# Nanobody substitutions against a bacterial tetratricopeptide repeat protein

Target, a bacterial tetratricopeptide repeat protein: MSDVQKTVDLNTVIEELEKVVAEKPENVIAHHQLGLVYRQAGRVDDAIRELERAIELDEQAVESYINLGAIYFDRGEVDKALELNEKALEIAPNMAEAHANIGLIRQQQQRLSEAIESFTRATQIDPELVTAWINLTSAYTMNEEDDKAVEAARQAVTLEPDSAMARNNLAVALYFKGEYQESKQNLEKARELGYSVDPRFAKALEDKLAG

Starting nanobody, numbered sequentially along the chain: QVQLVESGGGSVQAGGSLRLSCAASGNTSSIYMMGWFRQAPGKEREGVAALTLKLGDTYYADSVKGRFTVSLDNAKNTVYLQMNSLKPEDTALYYCAAKTSRSLTLFDYFGGYDYWGQGTQVTVSA

A model of the two together, with the target as the first chain:
């Protein structure tokens, strides 16, 4: 399905949720859902308004805190993103997504040990959260823990064998571990899956295989 | 925390050779990559050659490929730049540099260097 058809489907869902909110302005779930769909539609300011409204109506709306935090993180408002994810954890300490989001925040701050700790916690809480394994792989690679990066990447690939990002991250981790043939196999798989591979990585790997 | 001292610069005629040395001291176990850079008068500093200390991977600017070789004496924490078939356009102040983190410069072999030597002059006459 084209991006245009997805946008039309989102607009239909938005219109229906707007009617629900108009009829029942204190419906917390409707405000939350409207915030999610506005974000998917690229209507970021509308998404923030609706998620904040859900929090006003129910200060225990854990998923609204997490999704609002993700929006602020995407905008580079790191302190706000952290506050919102920490609030979510005060309410529900075992929210894997909140730990994963804090991991991303710590990684952006270049606090790699803390990022690894948060991503690891997310994978312990929800071992099937593929994005946490993918992010843990990246953090281990950046922190030069290449054996652990490969282990985390293999978990991501096991969970989603056709994830282009998981394949690329496994290829990069294998390269730094010195496993160049297996790195190539995963790089080629990532390309087949549509991943836009960093040409500098591809060149570095070619050079190792030729020499 | 890391100190870098270059040596081996000098003057040669075109077609000649020079070997630069860079001795690293201080917290050398923290070094991820070492590299050579150069800056000709009125030009921006540019990367020339680099290598990773753990895996020994080497990287070269296109302008020096096949003529320059970077190598490591791990026991002495010393990186060498063997410069062969020198040309007048190789004339520059050559700097040794070290980077201690992979995180910001993954596959950017000439970016993110934290420590720099004072430089050693290489002059190639026609």
């Amino acid at each position: 399905m084209s991006d245009v058809q997805k946008t039309v489907d989102l607009n239909t869902v938005i219109e229906e949720l707007e009617k629900v909110v108009a009829e029942k302005p204190e419906n917390v779930i409707a405000h939350h859902q409207l915030g999610l769909v506005y974000r998917q539609a690229g209507r970021v300011d509308d998404a923030i308004r609706e998620l904040e409204r859900a929090i006003e109506l129910d200060e225990q709306a854990v998923e609204s805190y997490i999704n609002l935090g993700a929006i602020y993180f995407d905008r580079g408002e790191v302190d706000k993103a952290l506050e919102l994810n920490e609030k979510a954890l005060e309410i529900a300490p075992n929210m894997a997504e909140a730990h994963a989001n804090i991991g991303l925040i710590r990684q952006q701050q270049q606090r790699l040990s803390e990022a690894i700790e948060s991503f690891t916690r997310a994978t312990q809480i929800d071992p099937e959260l593929v994005t946490a394994w993918i992010n843990l792989t990246s953090a281990y690679t950046m922190n030069e823990e290449d054996d652990k990066a490969v282990e985390a990447a293999r978990q991501a690939v096991t969970l989603e064998p056709d994830s282009a990002m998981a394949r690329n991250n496994l290829a990069v981790a294998l390269y730094f571990k010195g496993e160049y043939q297996e790195s190539k196999q995963n790089l080629e798989k990532a390309r087949e899956l549509g991943y836009s591979v960093d040409p500098r990585f591809a060149k570095a790997l070619e050079d190792k295989l030729a020499g | 925390q890391v100190q870098l001292v270059e040596s081996g610069g000098g003057s040669v005629q075109a077609g000649g050779s020079l070997r630069l040395s860079c001795a690293a001291s201080g917290n050398t176990s923290s070094i991820y990559m070492m590299g050579w850079f150069r800056q000709a008068p009125g030009k921006e500093r540019e990367g020339v050659a680099a290598l990773t200390l753990k895996l020994g991977d080497t990287y070269y600017a296109d302008s020096v490929k096949g003529r320059f070789t970077v190598s490591l004496d791990n026991a002495k924490n010393t990186v060498y730049l063997q410069m062969n078939s020198l040309k007048p356009e190789d004339t520059a102040l050559y700097y040794c540099a070290a980077k201690t983190s992979r995180s910001l410069t993954l596959f950017d072999y000439f970016g993110g260097y934290d420590y720099w030597g004072q430089g050693t002059q290489v002059t190639v006459s026609a």

All structures and binding effects here are computed rather than measured, so they may be mistaken.

## CDR3 and the target surface from T141 to A204

Problem: Before D108Y goes on the order sheet, does it hurt binding?

Solution: Yes, predicted binding suffers, and the starting design remains the current lead. The binder's D108, in CDR3, only grazes target R200, and the tyrosine candidate cannot be placed reliably. A negative charge near that arginine may matter even without close contact.

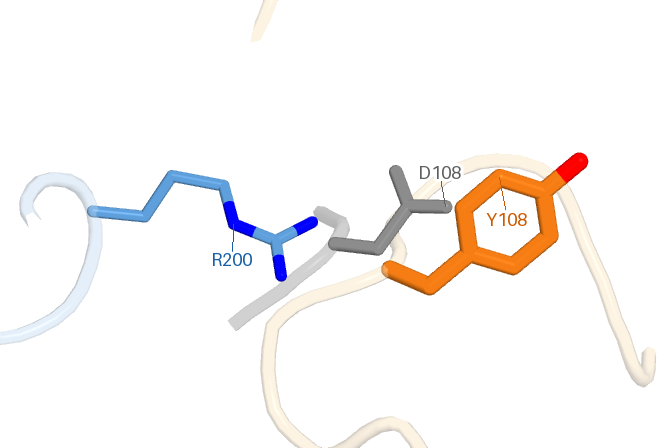
D108Y beside target R200, with the old side chain gray, the new one orange and target residues blue. Throughout, dashed lines are the polar contacts of just the one model drawn; the text goes by what most predictions agree on, which may be fewer bonds.

Problem: Good or bad for binding: L106N?

Solution: Bad, by prediction. The binder's L106 rests against target F176, while the asparagine candidate has no convincing binding mode. A polar amide is probably a poorer partner for the aromatic ring than leucine's hydrocarbon.

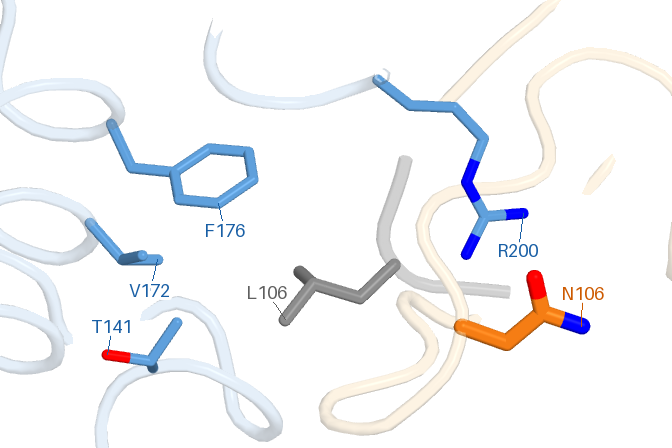
L106N laid onto the earlier pose, with target T141, V172, F176 and R200.

Problem: How would binding shift if the nanobody took on R102N?

Solution: It is predicted to weaken. The binder's R102 hydrogen-bonds to the backbone of target T141, lies against E144 and F176, and forms a salt bridge with D146. With asparagine, the placement is uncertain. This short, neutral side chain cannot form the salt bridge and probably lacks the reach for the rest.

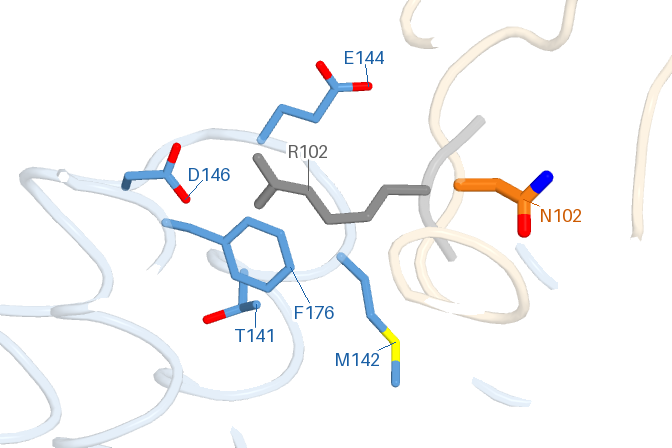
R102N laid onto the earlier pose, with target T141, E144, D146 and F176.

Problem: Is F107V bad news for binding?

Solution: Yes, modelled binding suffers. The binder's F107 nestles among target Y175, F176, R200, F201 and A204, whereas valine yields no dependable complex. It is probably too small to fill this largely aromatic patch.

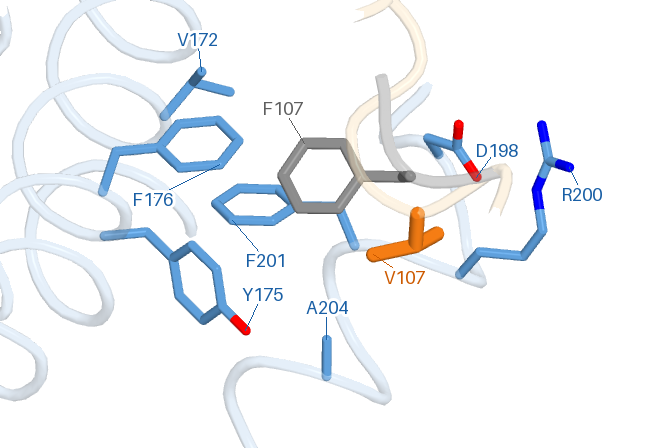
F107V among target Y175, F176, R200, F201 and A204.

Problem: Is the F107L candidate a stronger binder than the current lead, or a weaker one?

Solution: A weaker one, as computed. Leucine is hydrophobic and larger than valine, yet it too leaves the binder without a clear position. This suggests that the patch around target Y175, F176 and F201 prefers a flat ring.

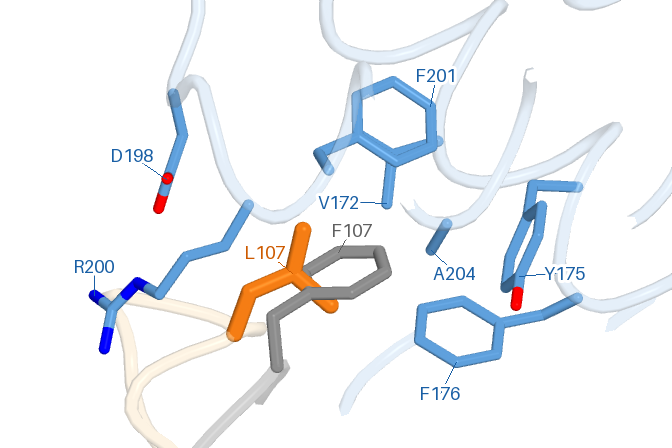
F107L among target Y175, F176, R200, F201 and A204.

Problem: Which direction does affinity move with G112N?

Solution: Upward, in the prediction, so G112N enters the current lead. Neither glycine nor asparagine at this CDR3 position keeps a consistent contact with the target, so direct contacts do not explain the gain. Replacing a flexible glycine may steady the loop.

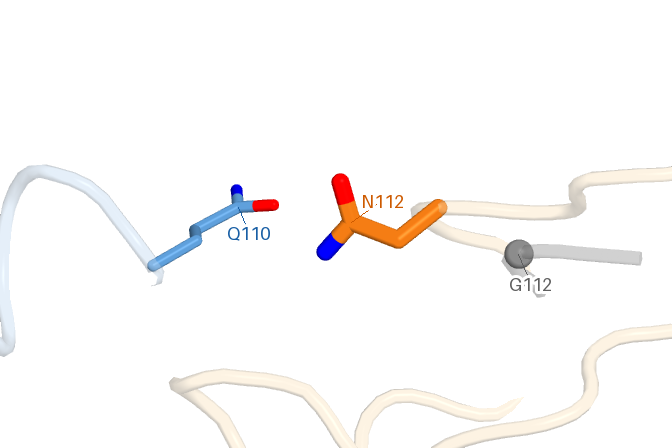
G112N shown with target Q110.

## CDR2 and CDR1 around target F176

Problem: Before ordering L55V, should we expect it to hurt binding?

Solution: Yes, computed binding falls. In the current lead, L55 of CDR2 leans on target Y175 and F176, and its backbone hydrogen-bonds to K208. Valine keeps no steady contact. Being shorter and branched closer to the backbone, it may fail to reach the rings.

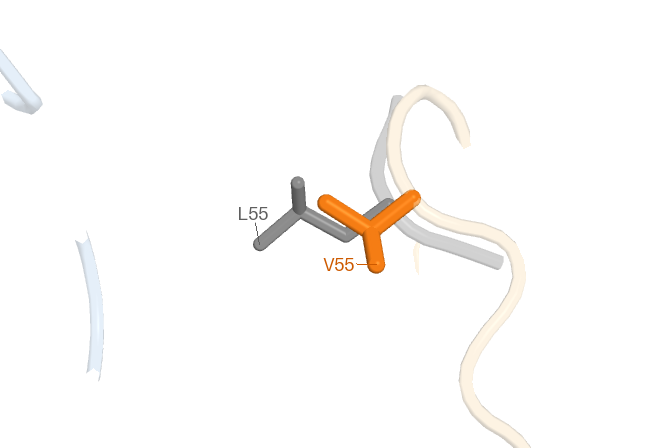
L55V with the old binder laid onto the new pose and no target residue near enough to draw.

Problem: Is Y32F good or bad for binding?

Solution: Bad, according to the prediction. The binder's Y32, in CDR1, only brushes target F176 in the current lead, while phenylalanine packs against it. That closer contact does not explain the loss. The hydroxyl may be useful near target E144, which Y32 touches in the starting design.

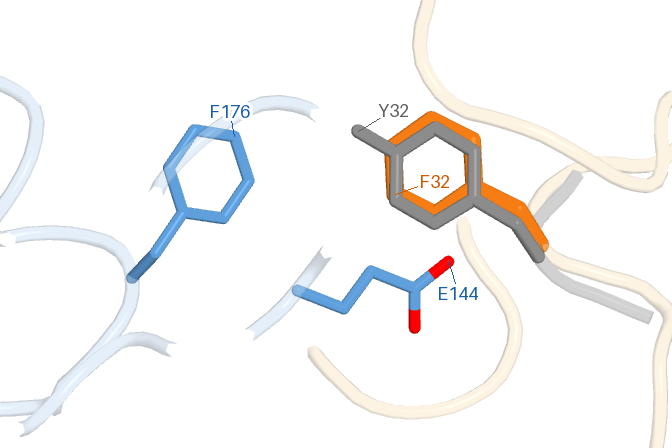
Y32F beside target E144 and F176.

## CDR3 along target M142, F176 and R200

Problem: How would binding shift with F107L, now that G112N is present?

Solution: It is expected to weaken greatly. Here the binder's F107 touches target V172 as well as Y175, F176, R200, F201 and A204, and its backbone hydrogen-bonds to R200. Leucine again gives no trustworthy placement, so the preference for phenylalanine holds in both backgrounds.

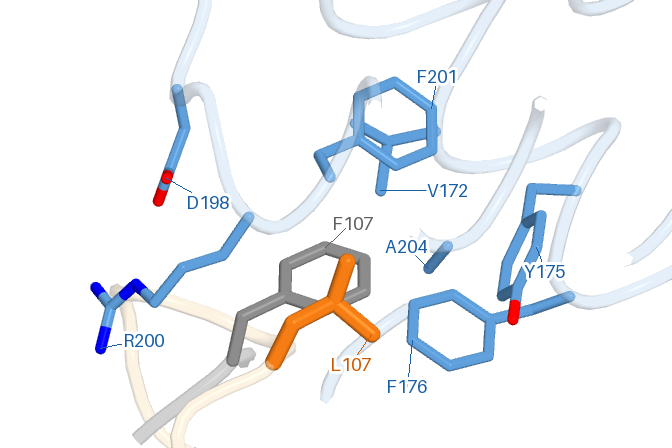
F107L with target V172, Y175, F176, R200, F201 and A204.

Problem: Frankly, is L104P bad news for binding?

Solution: No, very good news: predicted binding rises sharply, and L104P joins G112N in the current lead. The binder's L104 packs against target Q110 and M142, while proline only skims them. Lighter contact does not account for the gain. Proline restricts the backbone and may hold CDR3 in a shape that suits the target.

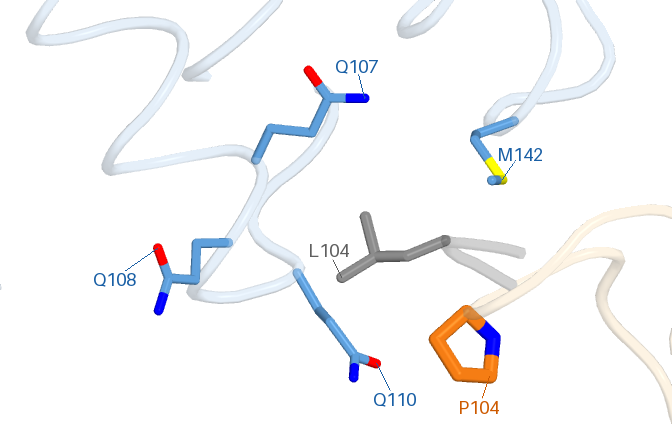
L104P near target Q107, Q108, Q110 and M142.

Problem: Which better describes the R102Y candidate: stronger than the current lead, or weaker?

Solution: Far weaker, as modelled. The binder's arginine engages the target's T141 backbone, E144, F176 and D146, while tyrosine produces no reliable arrangement. Both a small and a large neutral replacement lose, which points to a need for arginine's charge and reach beside these acidic residues.

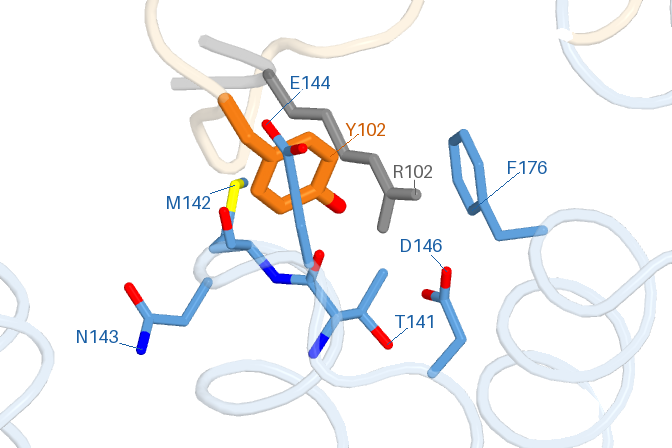
R102Y laid onto the earlier pose, with target T141, E144, D146 and F176.

Problem: Which way does affinity move with D108G?

Solution: Steeply downward, by prediction. Aspartate and glycine both make only glancing contact with target R200, and the binder's S103 even gains a hydrogen bond to target Q110. The contacts leave the loss unexplained. Like tyrosine, glycine removes a negative charge, and it may also loosen the loop.

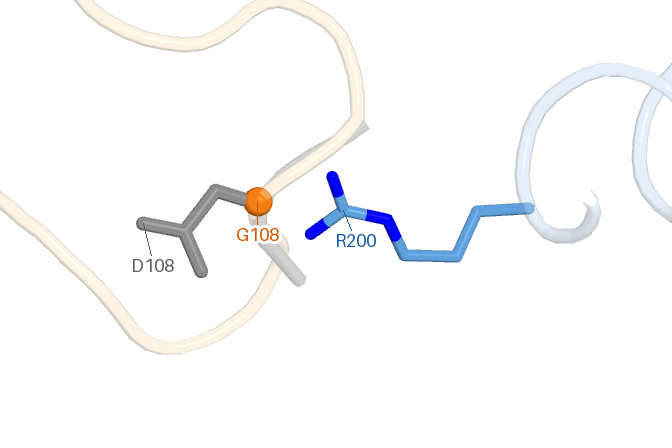
D108G beside target R200.

## CDR2 beside target Y175

Problem: Before D57I is ordered, does it look harmful to binding?

Solution: Yes, predicted binding suffers badly. The binder's D57 hydrogen-bonds to target Y175, and the isoleucine candidate has no well-defined fit. Its side chain cannot accept that bond and is probably a poor neighbor for the target's positively charged K208.

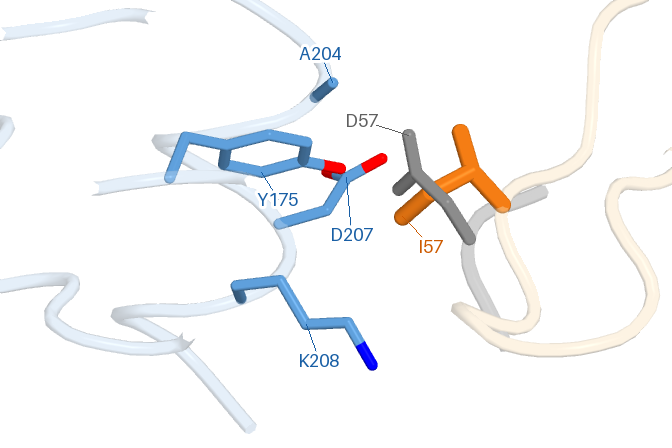
D57I with target Y175, A204, D207 and K208.

## CDR3 near target R200

Problem: Good or bad for binding: F107Y?

Solution: Very bad, as computed. Tyrosine keeps phenylalanine's contacts with target F176, R200 and F201 and adds D198, while the binder's S103 gains contact with target M142. However, packing against V172, Y175 and A204 disappears, as does the backbone hydrogen bond to R200. The added hydroxyl probably shifts the ring out of its hydrophobic seat.

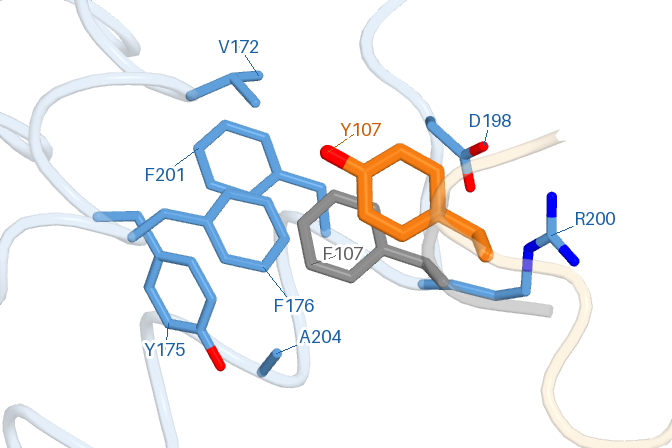
F107Y among target V172, Y175, F176, D198, R200, F201 and A204.

Problem: How would binding shift if the nanobody took on T105K?

Solution: It is predicted to strengthen, and T105K is carried into the current lead. The binder's T105 lightly touches target M142 and R200, and lysine grazes only M142. These contacts offer no clear reason for the gain. Longer-range attraction to the acidic target is possible, but the lysine forms no salt bridge.

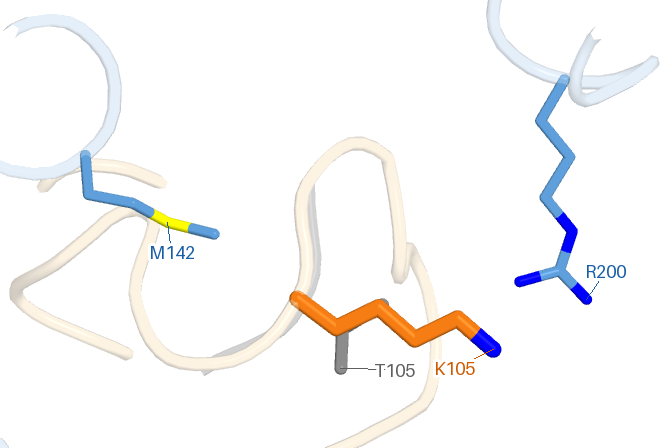
T105K near target M142 and R200.

## The whole interface

The best design combines L104P, T105K and G112N: QVQLVESGGGSVQAGGSLRLSCAASGNTSSIYMMGWFRQAPGKEREGVAALTLKLGDTYYADSVKGRFTVSLDNAKNTVYLQMNSLKPEDTALYYCAAKTSRSPKLFDYFGNYDYWGQGTQVTVSA

It is predicted to bind far better than the starting nanobody, with moderate confidence in the modelled interface.

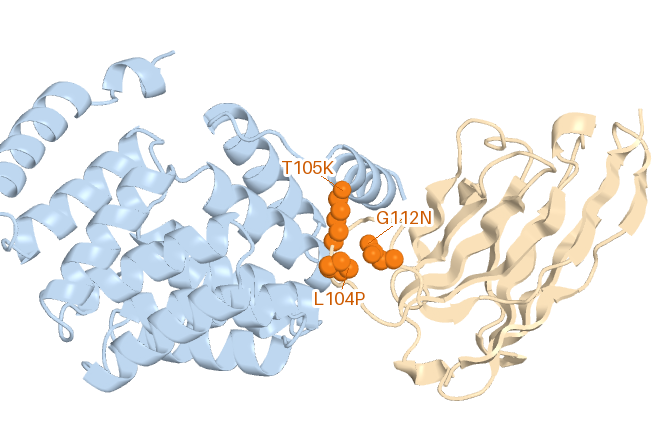
The final complex, with the target pale blue, the binder pale orange and the side chains changed by L104P, T105K and G112N as orange spheres.

## What the target wants from a binder

The predictions favor hydrophobic side chains around target Y175 and F176. The binder's F107 spans both rings and reaches V172, R200, F201 and A204. It is best kept as phenylalanine, since valine, leucine and tyrosine all fare worse. Binder L55 also contacts both rings, and L106 covers target T141, M142 and F176. Leucine is preferred to the shorter valine at 55 and to the polar asparagine at 106.

They also favor complementary charges around this core. Binder R102 pairs with target D146 and hydrogen-bonds to the T141 backbone. Binder D57 hydrogen-bonds to target Y175 and, in the final design, pairs with K208. Neutral replacements are best avoided at both positions, and also at binder D108 despite its slight contact. Binder Y32 does better with its hydroxyl.

The predicted gains come from CDR3 residues that end up touching the target little or not at all: proline at 104, lysine at 105 and asparagine at 112. The predictions favor keeping these three and leaving the hydrophobic and charged anchors intact.